The starting design is a 90-residue minibinder that lays a five-stranded sheet against strands and neighbouring loops of its target, 6-carboxy-5,6,7,8-tetrahydropterin synthase.

Target sequence: MPSYLLRVLTRFEAAHHLTSYKGAPEPAHGHSWRVEAALEASALDAEGMAWDFVEVQGALRDLASRLDHRDINTVPPFDRVSPTTERIAAWFFDELAGKLPGAPLVEVTVWEGPDCSATYRP

Starting binder sequence: GASYEELFERFAERFDNEEFRELIEYLLERYPDVDLYFYQDYDFISVQVTKNGNEFLVFFSKDDDRETLFILRLQENESISKEEFYRLLR

Predicted structure:
């Protein structure tokens, strides 16, 4: 069965640190972060769209704005758990799923720089 | 890691941003004994600054067509102006 994979990307700049890296907390430092949400659909609507990009983009940008120009370690749940790229990806997925009920969200990928990323799939 | 002089020279070649350069030059000239931690990757550099019980992050990034520069007061989780940064460093 053919399907359509929709990808929506945003970015933000924020500080973080791992609360334990090789047994010790690291210093706070900044990253340019990129976040990509992927939706998968097998059908198109009457206008030929699988899902409205503007709706997804707005939700994704709103979530990113909560971290942008901040220290991620102060934003729950990262005030209690170390903000690894893996956990940030899961956080974006869970929050986005709540903002877009019924959206066929399949994964979120987070880049902590140009070359390294983590993808969360429920 | 690399010395401050090495990082500054690499920055000047790769990240041609006058405001970021002026911020770093100010720190290096005015407060040579301030506690600095440099972190960088291909398209960004961050400088954690510790002075007078305050912790700041000076962040600069540049990609194909976008520049971002901000100063974060880590303890307050708040972006601050250059003028306020200089005031708090005194």
């Amino acid at each position: 069965m053919p399907s359509y994979l929709l990808r929506v990307l945003t970015r933000f700049e924020a500080a973080h640190h791992l609360t334990s890296y090789k047994g010790a907390p690291e210093p706070a430092h900044g990253h340019s972060w990129r976040v990509e949400a992927a939706l998968e659909a097998s059908a198109l609507d009457a206008e030929g769209m699988a899902w409205d990009f503007v709706e997804v983009q707005g939700a994704l940008r709103d979530l990113a704005s909560r971290l942008d120009h901040r220290d991620i370690n102060t934003v729950p749940p990262f005030d209690r758990v170390s903000p690894t790229t893996e956990r940030i990806a899961a956080w974006f997925f869970d929050e986005l799923a709540g903002k877009l009920p019924g959206a066929p969200l399949v994964e979120v990928t987070v880049w902590e720089g140009p070359d390294c990323s983590a993808t969360y799939r429920p | 890691g690399a010395s401050y002089e090495e990082l500054f020279e690499r920055f000047a070649e790769r990240f041609d941003n006058e405001e970021f350069r002026e911020l770093i030059e100010y720190l290096l000239e005015r407060y040579p004994d301030v506690d600095l931690y440099f972190y960088q990757d291909y398209d960004f550099i961050s400088v954690q600054v510790t002075k007078n019980g305050n912790e700041f992050l000076v962040f600069f990034s540049k990609d194909d067509d976008r520049e971002t520069l901000f100063i974060l007061r880590l303890q307050e989780n708040e972006s601050i102006s250059k003028e306020e940064f200089y005031r708090l460093l005194r």

In the middle of the sheet, binder F44, S46 and F59 cover the target strand running from G30 to S32. Binder Y37, Y39 and D41 line one edge, meeting target P27, H29, H31 and P114. On the other side, binder F70, L72, L74 and N77 face the target loop from H69 to D71, while binder D63 and R66 pair with target R11 and E13. All structures and effects here are computed, not measured, with each effect resting on how a structure prediction model rates the interface.

## Mutant 1: S79->E

Binder S79, on the fifth strand, only grazes target H69. With glutamate in its place, predicted affinity increases. The longer side chain rests against H69 and hydrogen bonds to it, so added reach probably explains the gain. S79->E enters the parent sequence, the best design so far, on which each new mutant is built and against which it is judged.

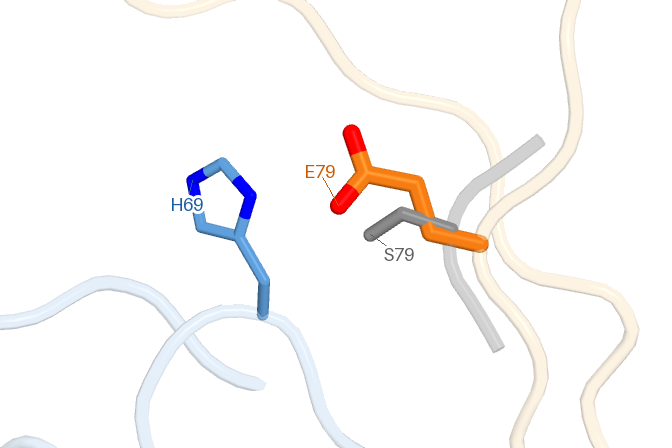
S79->E beside target H69, with the old side chain gray, the new one orange and the target blue. Only one of the repeated predictions is pictured each time, with dashes for its possible hydrogen bonds; some don't hold up in repeat predictions, and the text doesn't count them.

## Mutant 2: Y37->L, F44->L, N77->H

Binder Y37 rests on target P27, F44 covers target H31 and S32, and N77 hydrogen bonds to target T74 and the D71 backbone. Computed binding goes down sharply. Both leucines still touch the target, but H77 loses the hydrogen bonds and a contact with target R70. That loss is a plausible cause, although the replacements are not separated.

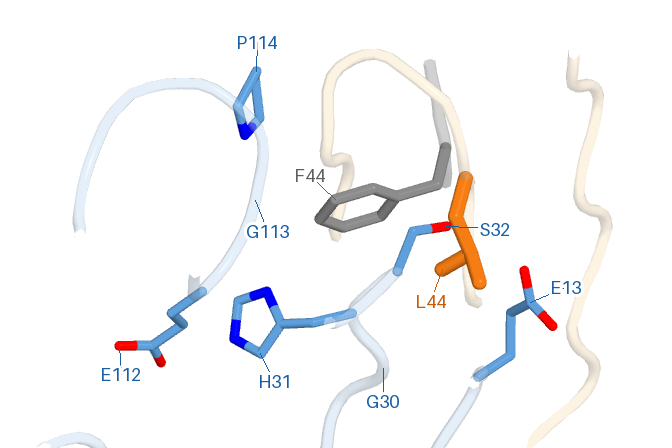
F44->L among target E13, G30, H31 and S32.

## Mutant 3: F59->L, E79->D

Binder F59 lies across target E13, G30 and H31, and E79 bonds to target H69. Predicted affinity decreases when both are shortened. D79 keeps the hydrogen bond, whereas L59 hardly reaches the target, which points to poorer central packing as the likelier cause.

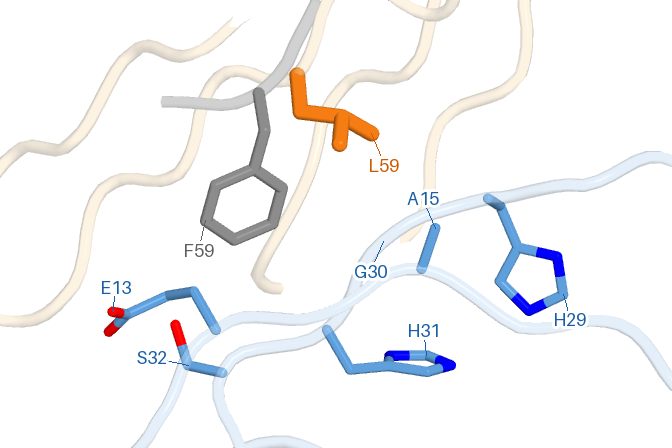
F59->L near target E13, A15, G30 and H31.

## Mutant 4: R66->P, F70->L, L72->Q

On the binder's fourth strand, R66 forms a salt bridge with target E13, F70 touches target E13 and H69, and L72 meets target R70. The replacements bring a large decrease in predicted affinity, and the binder cannot be placed reliably. Proline may disrupt the strand, and the other changes remove hydrophobic surface, but no dependable contacts are available to test either idea.

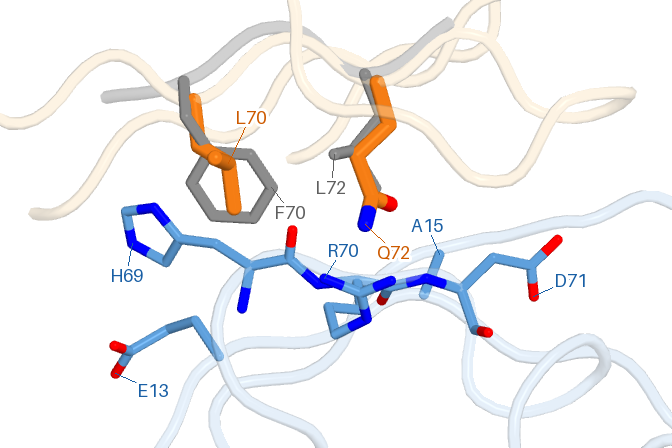
L72->Q and F70->L near target E13, H69 and R70, with the mutant overlaid on the parent's pose.

## Mutant 5: S46->N, F59->V, R66->T

Binder S46 hydrogen bonds to the backbone of target G30, F59 covers the same glycine, and R66 pairs with target E13. Computed binding goes far down, leaving no trustworthy bound arrangement. Disturbing both residues over G30 could spoil the close central fit, though the lost arginine may also contribute.

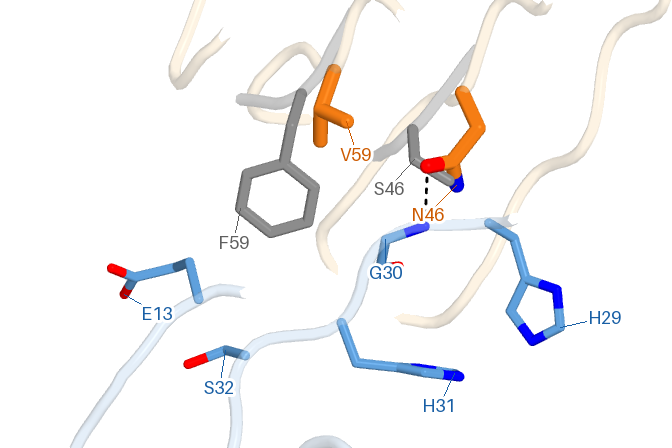
F59->V and S46->N with target E13, H29, G30 and H31.

## Mutant 6: Y37->M, D41->M

Binder Y37 contacts target P27, while D41 touches target P114 and sits near the like charge of target D115. With methionine at both positions, predicted affinity decreases. Each still meets its proline, but binder Y42 loses contact with P114. Any relief of charge repulsion seems too small to offset the cost of this pair.

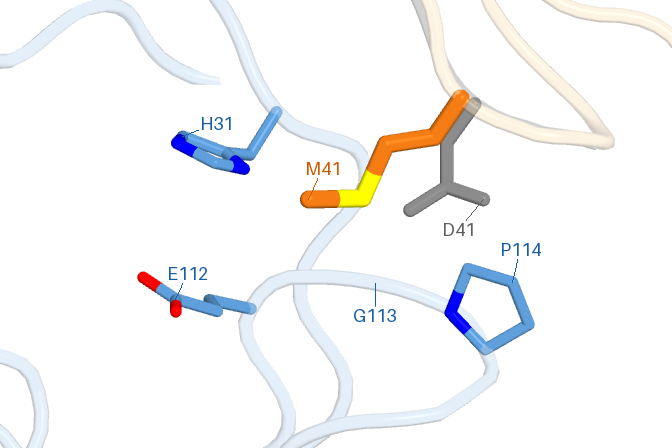
D41->M beside target H31, E112, G113 and P114.

## Mutant 7: F59->Y

This replacement adds a hydroxyl to the binder ring that covers target E13, G30 and H31. Computed binding goes down steeply. Y59 retains those contacts and adds hydrogen bonds to target H31 and S32, but elsewhere binder F44 leaves target S32, Y42 leaves target P114, and D65 loses a salt bridge with target R11. Accommodating the hydroxyl may cost the neighbours more than its bonds return.

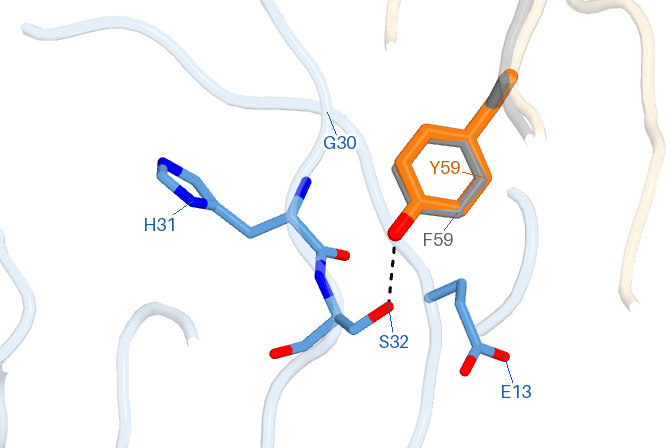
F59->Y against target E13, G30, H31 and S32.

## Mutant 8: D63->M, N77->D

Binder D63 forms a salt bridge with target R11, and N77 bonds to target D71 and T74. Here computed binding goes up. D77 preserves the hydrogen bonds and adds a salt bridge with target R70. M63 lies along target R11, S32 and R34, while binder D64 takes over pairing with R11. Either the new charge pair or the broader packing could be responsible, and both replacements join the parent sequence.

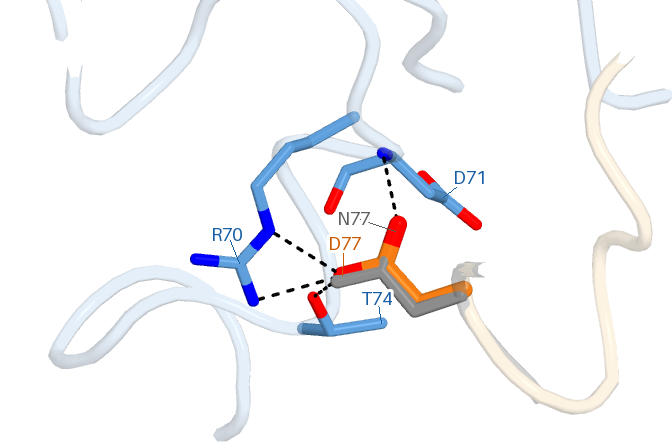
N77->D with target R70, D71 and T74.

## Mutant 9: D41->L, L57->V, E79->G

Binder D41 touches target P114, L57 meets target A15 and H29, and E79 bonds to target H69. Predicted affinity is essentially unchanged. L41 makes little contact, V57 shifts to target A28, and G79 forms a backbone hydrogen bond with H69. New contacts from binder Y42 to target E112 and G113 may help balance the losses. The parent sequence is retained.

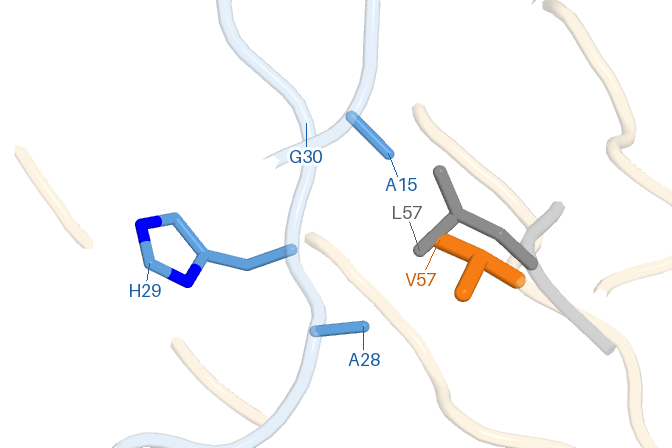
L57->V near target A15, A28, H29 and G30.

## Mutant 10: F59->Y

Tyrosine again replaces binder F59 over target E13, G30 and H31, now alongside M63 and D77. Predicted affinity decreases. Y59 makes the same hydrogen bonds as before, and binder D43 gains a salt bridge with target R34, so the contacts do not explain the decline. One possibility is the cost of stripping water from the hydroxyl.

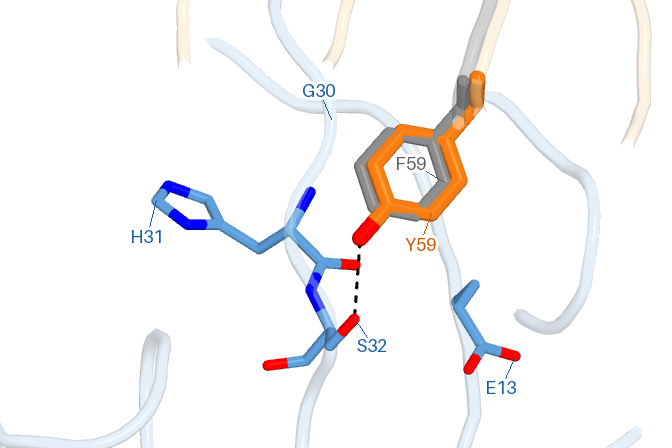
F59->Y amid target E13, G30, H31 and S32.

## Mutant 11: S61->D, R66->Q, L74->V

Binder S61 hydrogen bonds to target S32, R66 now lies near the like charge of target R11, and L74 touches target A28 and D71. Computed binding goes down by a wide margin, and the binder's position becomes uncertain. Repulsion between binder D61 and target E13 is conceivable, but cannot be distinguished from the other changes.

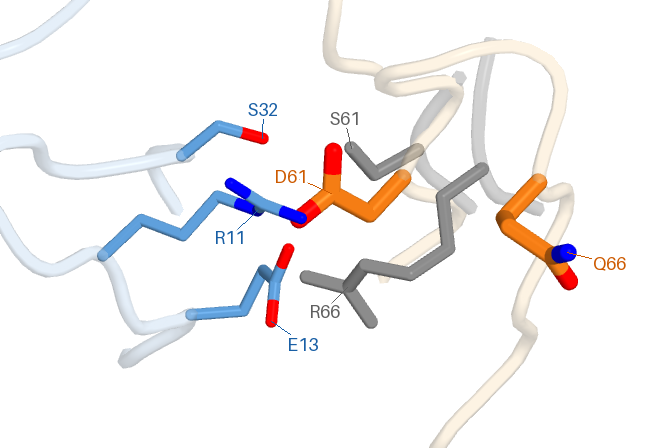
S61->D and R66->Q near target R11, E13 and S32, with the mutant overlaid on the parent's pose.

## Mutant 12: D43->K

Binder D43 sits in a loop, in marginal contact with target P114. Reversing its charge decreases predicted affinity. K43 settles against P114, but binder M63 loses target R11 and L72 loses target H69. An acid may suit this loop better because target R34 is within reach, as mutant 10 suggests.

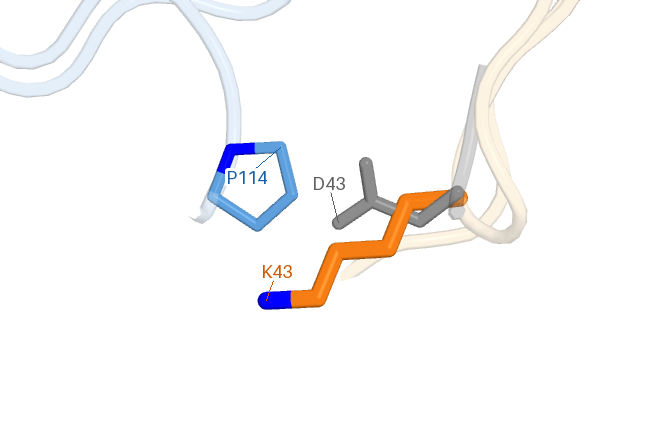
D43->K next to target P114.

## Mutant 13: Y39->H, M63->L

Binder Y39 lies on target H29 and H31, and M63 spans target R11, S32 and R34. Computed binding goes down. H39 keeps both histidine contacts, but L63 reaches only R11, and binder S61 loses its bond to target S32. Branched leucine probably follows this surface less well than flexible methionine.

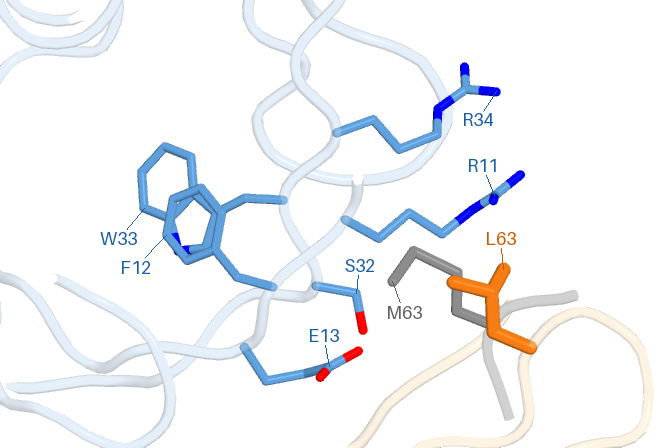
M63->L facing target R11, S32 and R34.

## Mutant 14: S61->K, L74->R

Binder S61 bonds to target S32, while L74 sits against target A28 and D71. Predicted affinity decreases greatly with these replacements, and no reliable complex emerges. Long, charged side chains may be hard to fit at one or both sites, despite the nearby target acids E13 and D71.

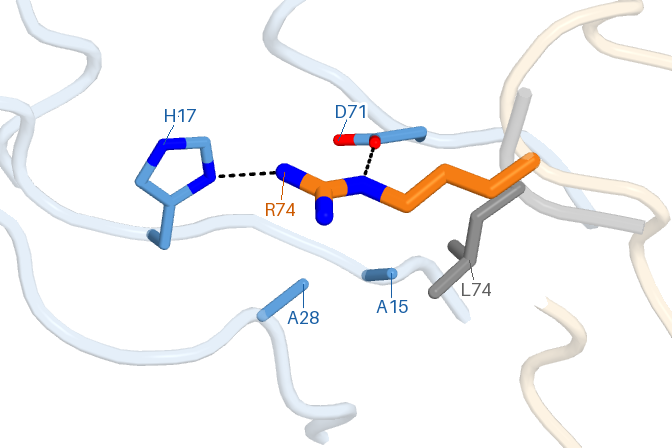
L74->R with target A15, H17, A28 and D71.

## Mutant 15: F44->Y, L72->F

Binder F44 covers target H31 and S32, and L72 contacts target H69 and R70. Enlarging both sends computed binding far down. Y44 gains a hydrogen bond to target H31 and F72 extends to target D71, while binder T68 loses target E13. The contacts do not account for so large a drop, though extra bulk could keep the sheet from seating well.

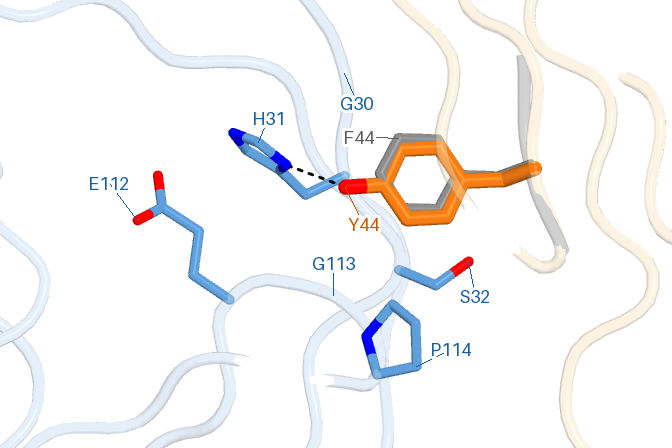
F44->Y near target H31, S32 and G113.

## Mutant 16: Y39->H, F44->S, Q48->A

Binder Y39 meets target H29 and H31, F44 meets target H31 and S32, and Q48 skims target P27 and A28. Predicted affinity increases with the three smaller residues. H39 keeps H29, S44 and A48 make little contact, and binder D41 now hydrogen bonds to target H31 and is no longer close to target D115. Reduced bulk may allow this rearrangement, although no single replacement can be credited. All three pass into the parent sequence.

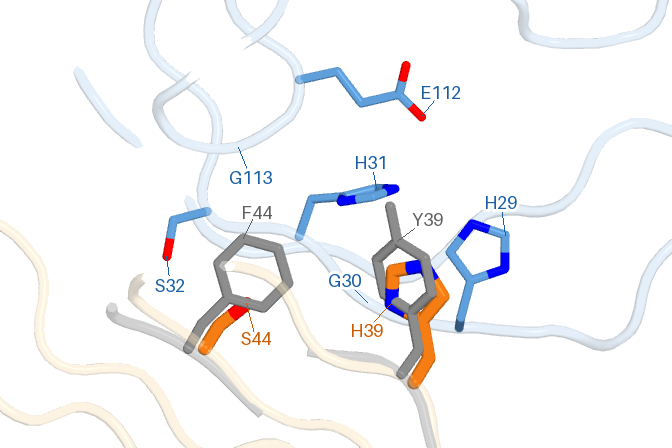
F44->S and Y39->H around target H29, G30, H31 and S32.

## Mutant 17: A2->E, T68->S

Binder A2 has no lasting contact with the target, and T68 rests on target E13. Computed binding stays about level. Binder E2 remains out of contact, while S68 and S61 both hydrogen bond to target E13, apparently an even trade for the packing. Neither replacement is kept.

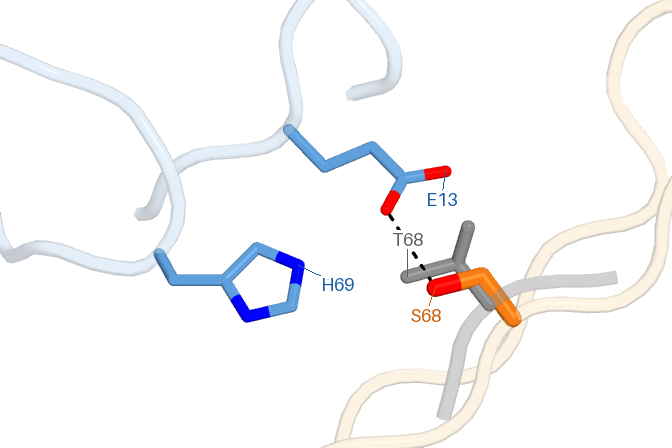
T68->S beside target E13 and H69.

## Mutant 18: H39->Y, S61->R, L72->S

Binder H39 touches target H29, S61 now only brushes target E13 and S32, and L72 lies against target H69 and R70. A large decrease in predicted affinity follows. Y39 regains target H31 and R61 forms a salt bridge with E13, but S72 scarcely meets the target, and binder M63 and D64 lose interactions with target R11. Arginine may displace these neighbours, compounding the lost leucine packing.

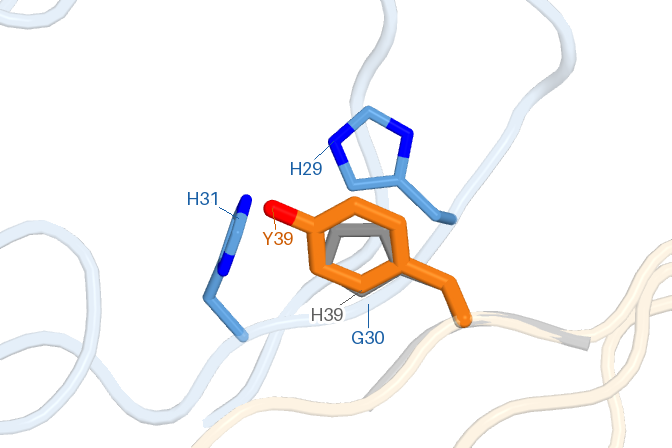
H39->Y with target H29, G30 and H31.

## Mutant 19: F59->Y, R73->D

Binder F59 still covers target E13, G30 and H31, whereas R73 makes no consistent target contact. Predicted affinity shows no clear change. Y59 keeps the packing and bonds to the backbone of target S32, and binder R66 regains its salt bridge with E13. The smaller binder S44 may leave room for the hydroxyl, or R73->D may offset its cost. The parent sequence stands.

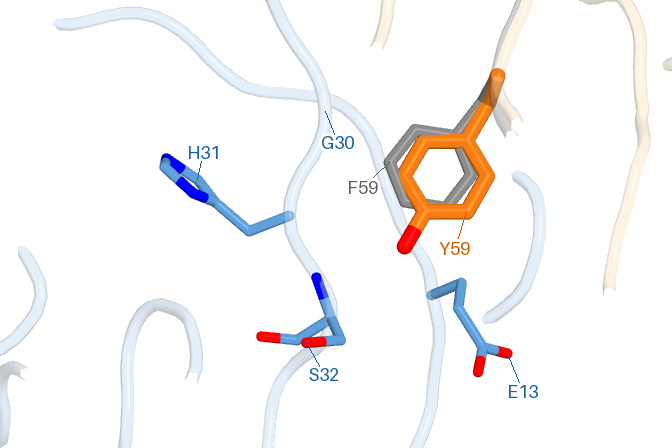
F59->Y alongside target E13, G30, H31 and S32.

## The resulting design

The best design is mutant 16, which carries Y39->H, F44->S, Q48->A, D63->M, N77->D and S79->E. Its predicted affinity is far above that of the starting design, and its interface is modelled with confidence.

Final binder sequence: GASYEELFERFAERFDNEEFRELIEYLLERYPDVDLYFHQDYDSISVAVTKNGNEFLVFFSKMDDRETLFILRLQEDEEISKEEFYRLLR

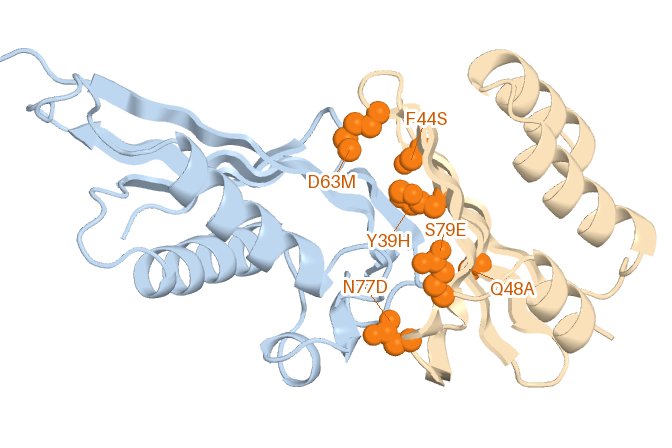
The final complex, with the target pale blue, the binder pale orange and side chains that differ from the start as orange spheres.

The predictions favor a sheet with a hydrophobic centre: binder L57, F59 and F70 over target E13, A15 and H29 to H31, with S46 bonding to the target G30 backbone. Phenylalanine is the safest choice at binder position 59, where tyrosine at best breaks even. Against target H69 to T74, they favor leucines at binder positions 72 and 74, aspartate at 77 and glutamate at 79. Near target R11 and R34, they favor flexible methionine at binder position 63, with acids at 43 and 64. Smaller residues at binder positions 39, 44 and 48 are favored as a group.

The changes to avoid are lysine at binder position 43 and, on the weaker evidence of combined replacements, charged residues at 61, smaller aliphatic residues at 59, histidine at 77 and loss of leucine at 72 or 74. Extra hydrogen bonds or salt bridges do not by themselves assure higher predicted affinity, and appear most useful where the surrounding packing is preserved.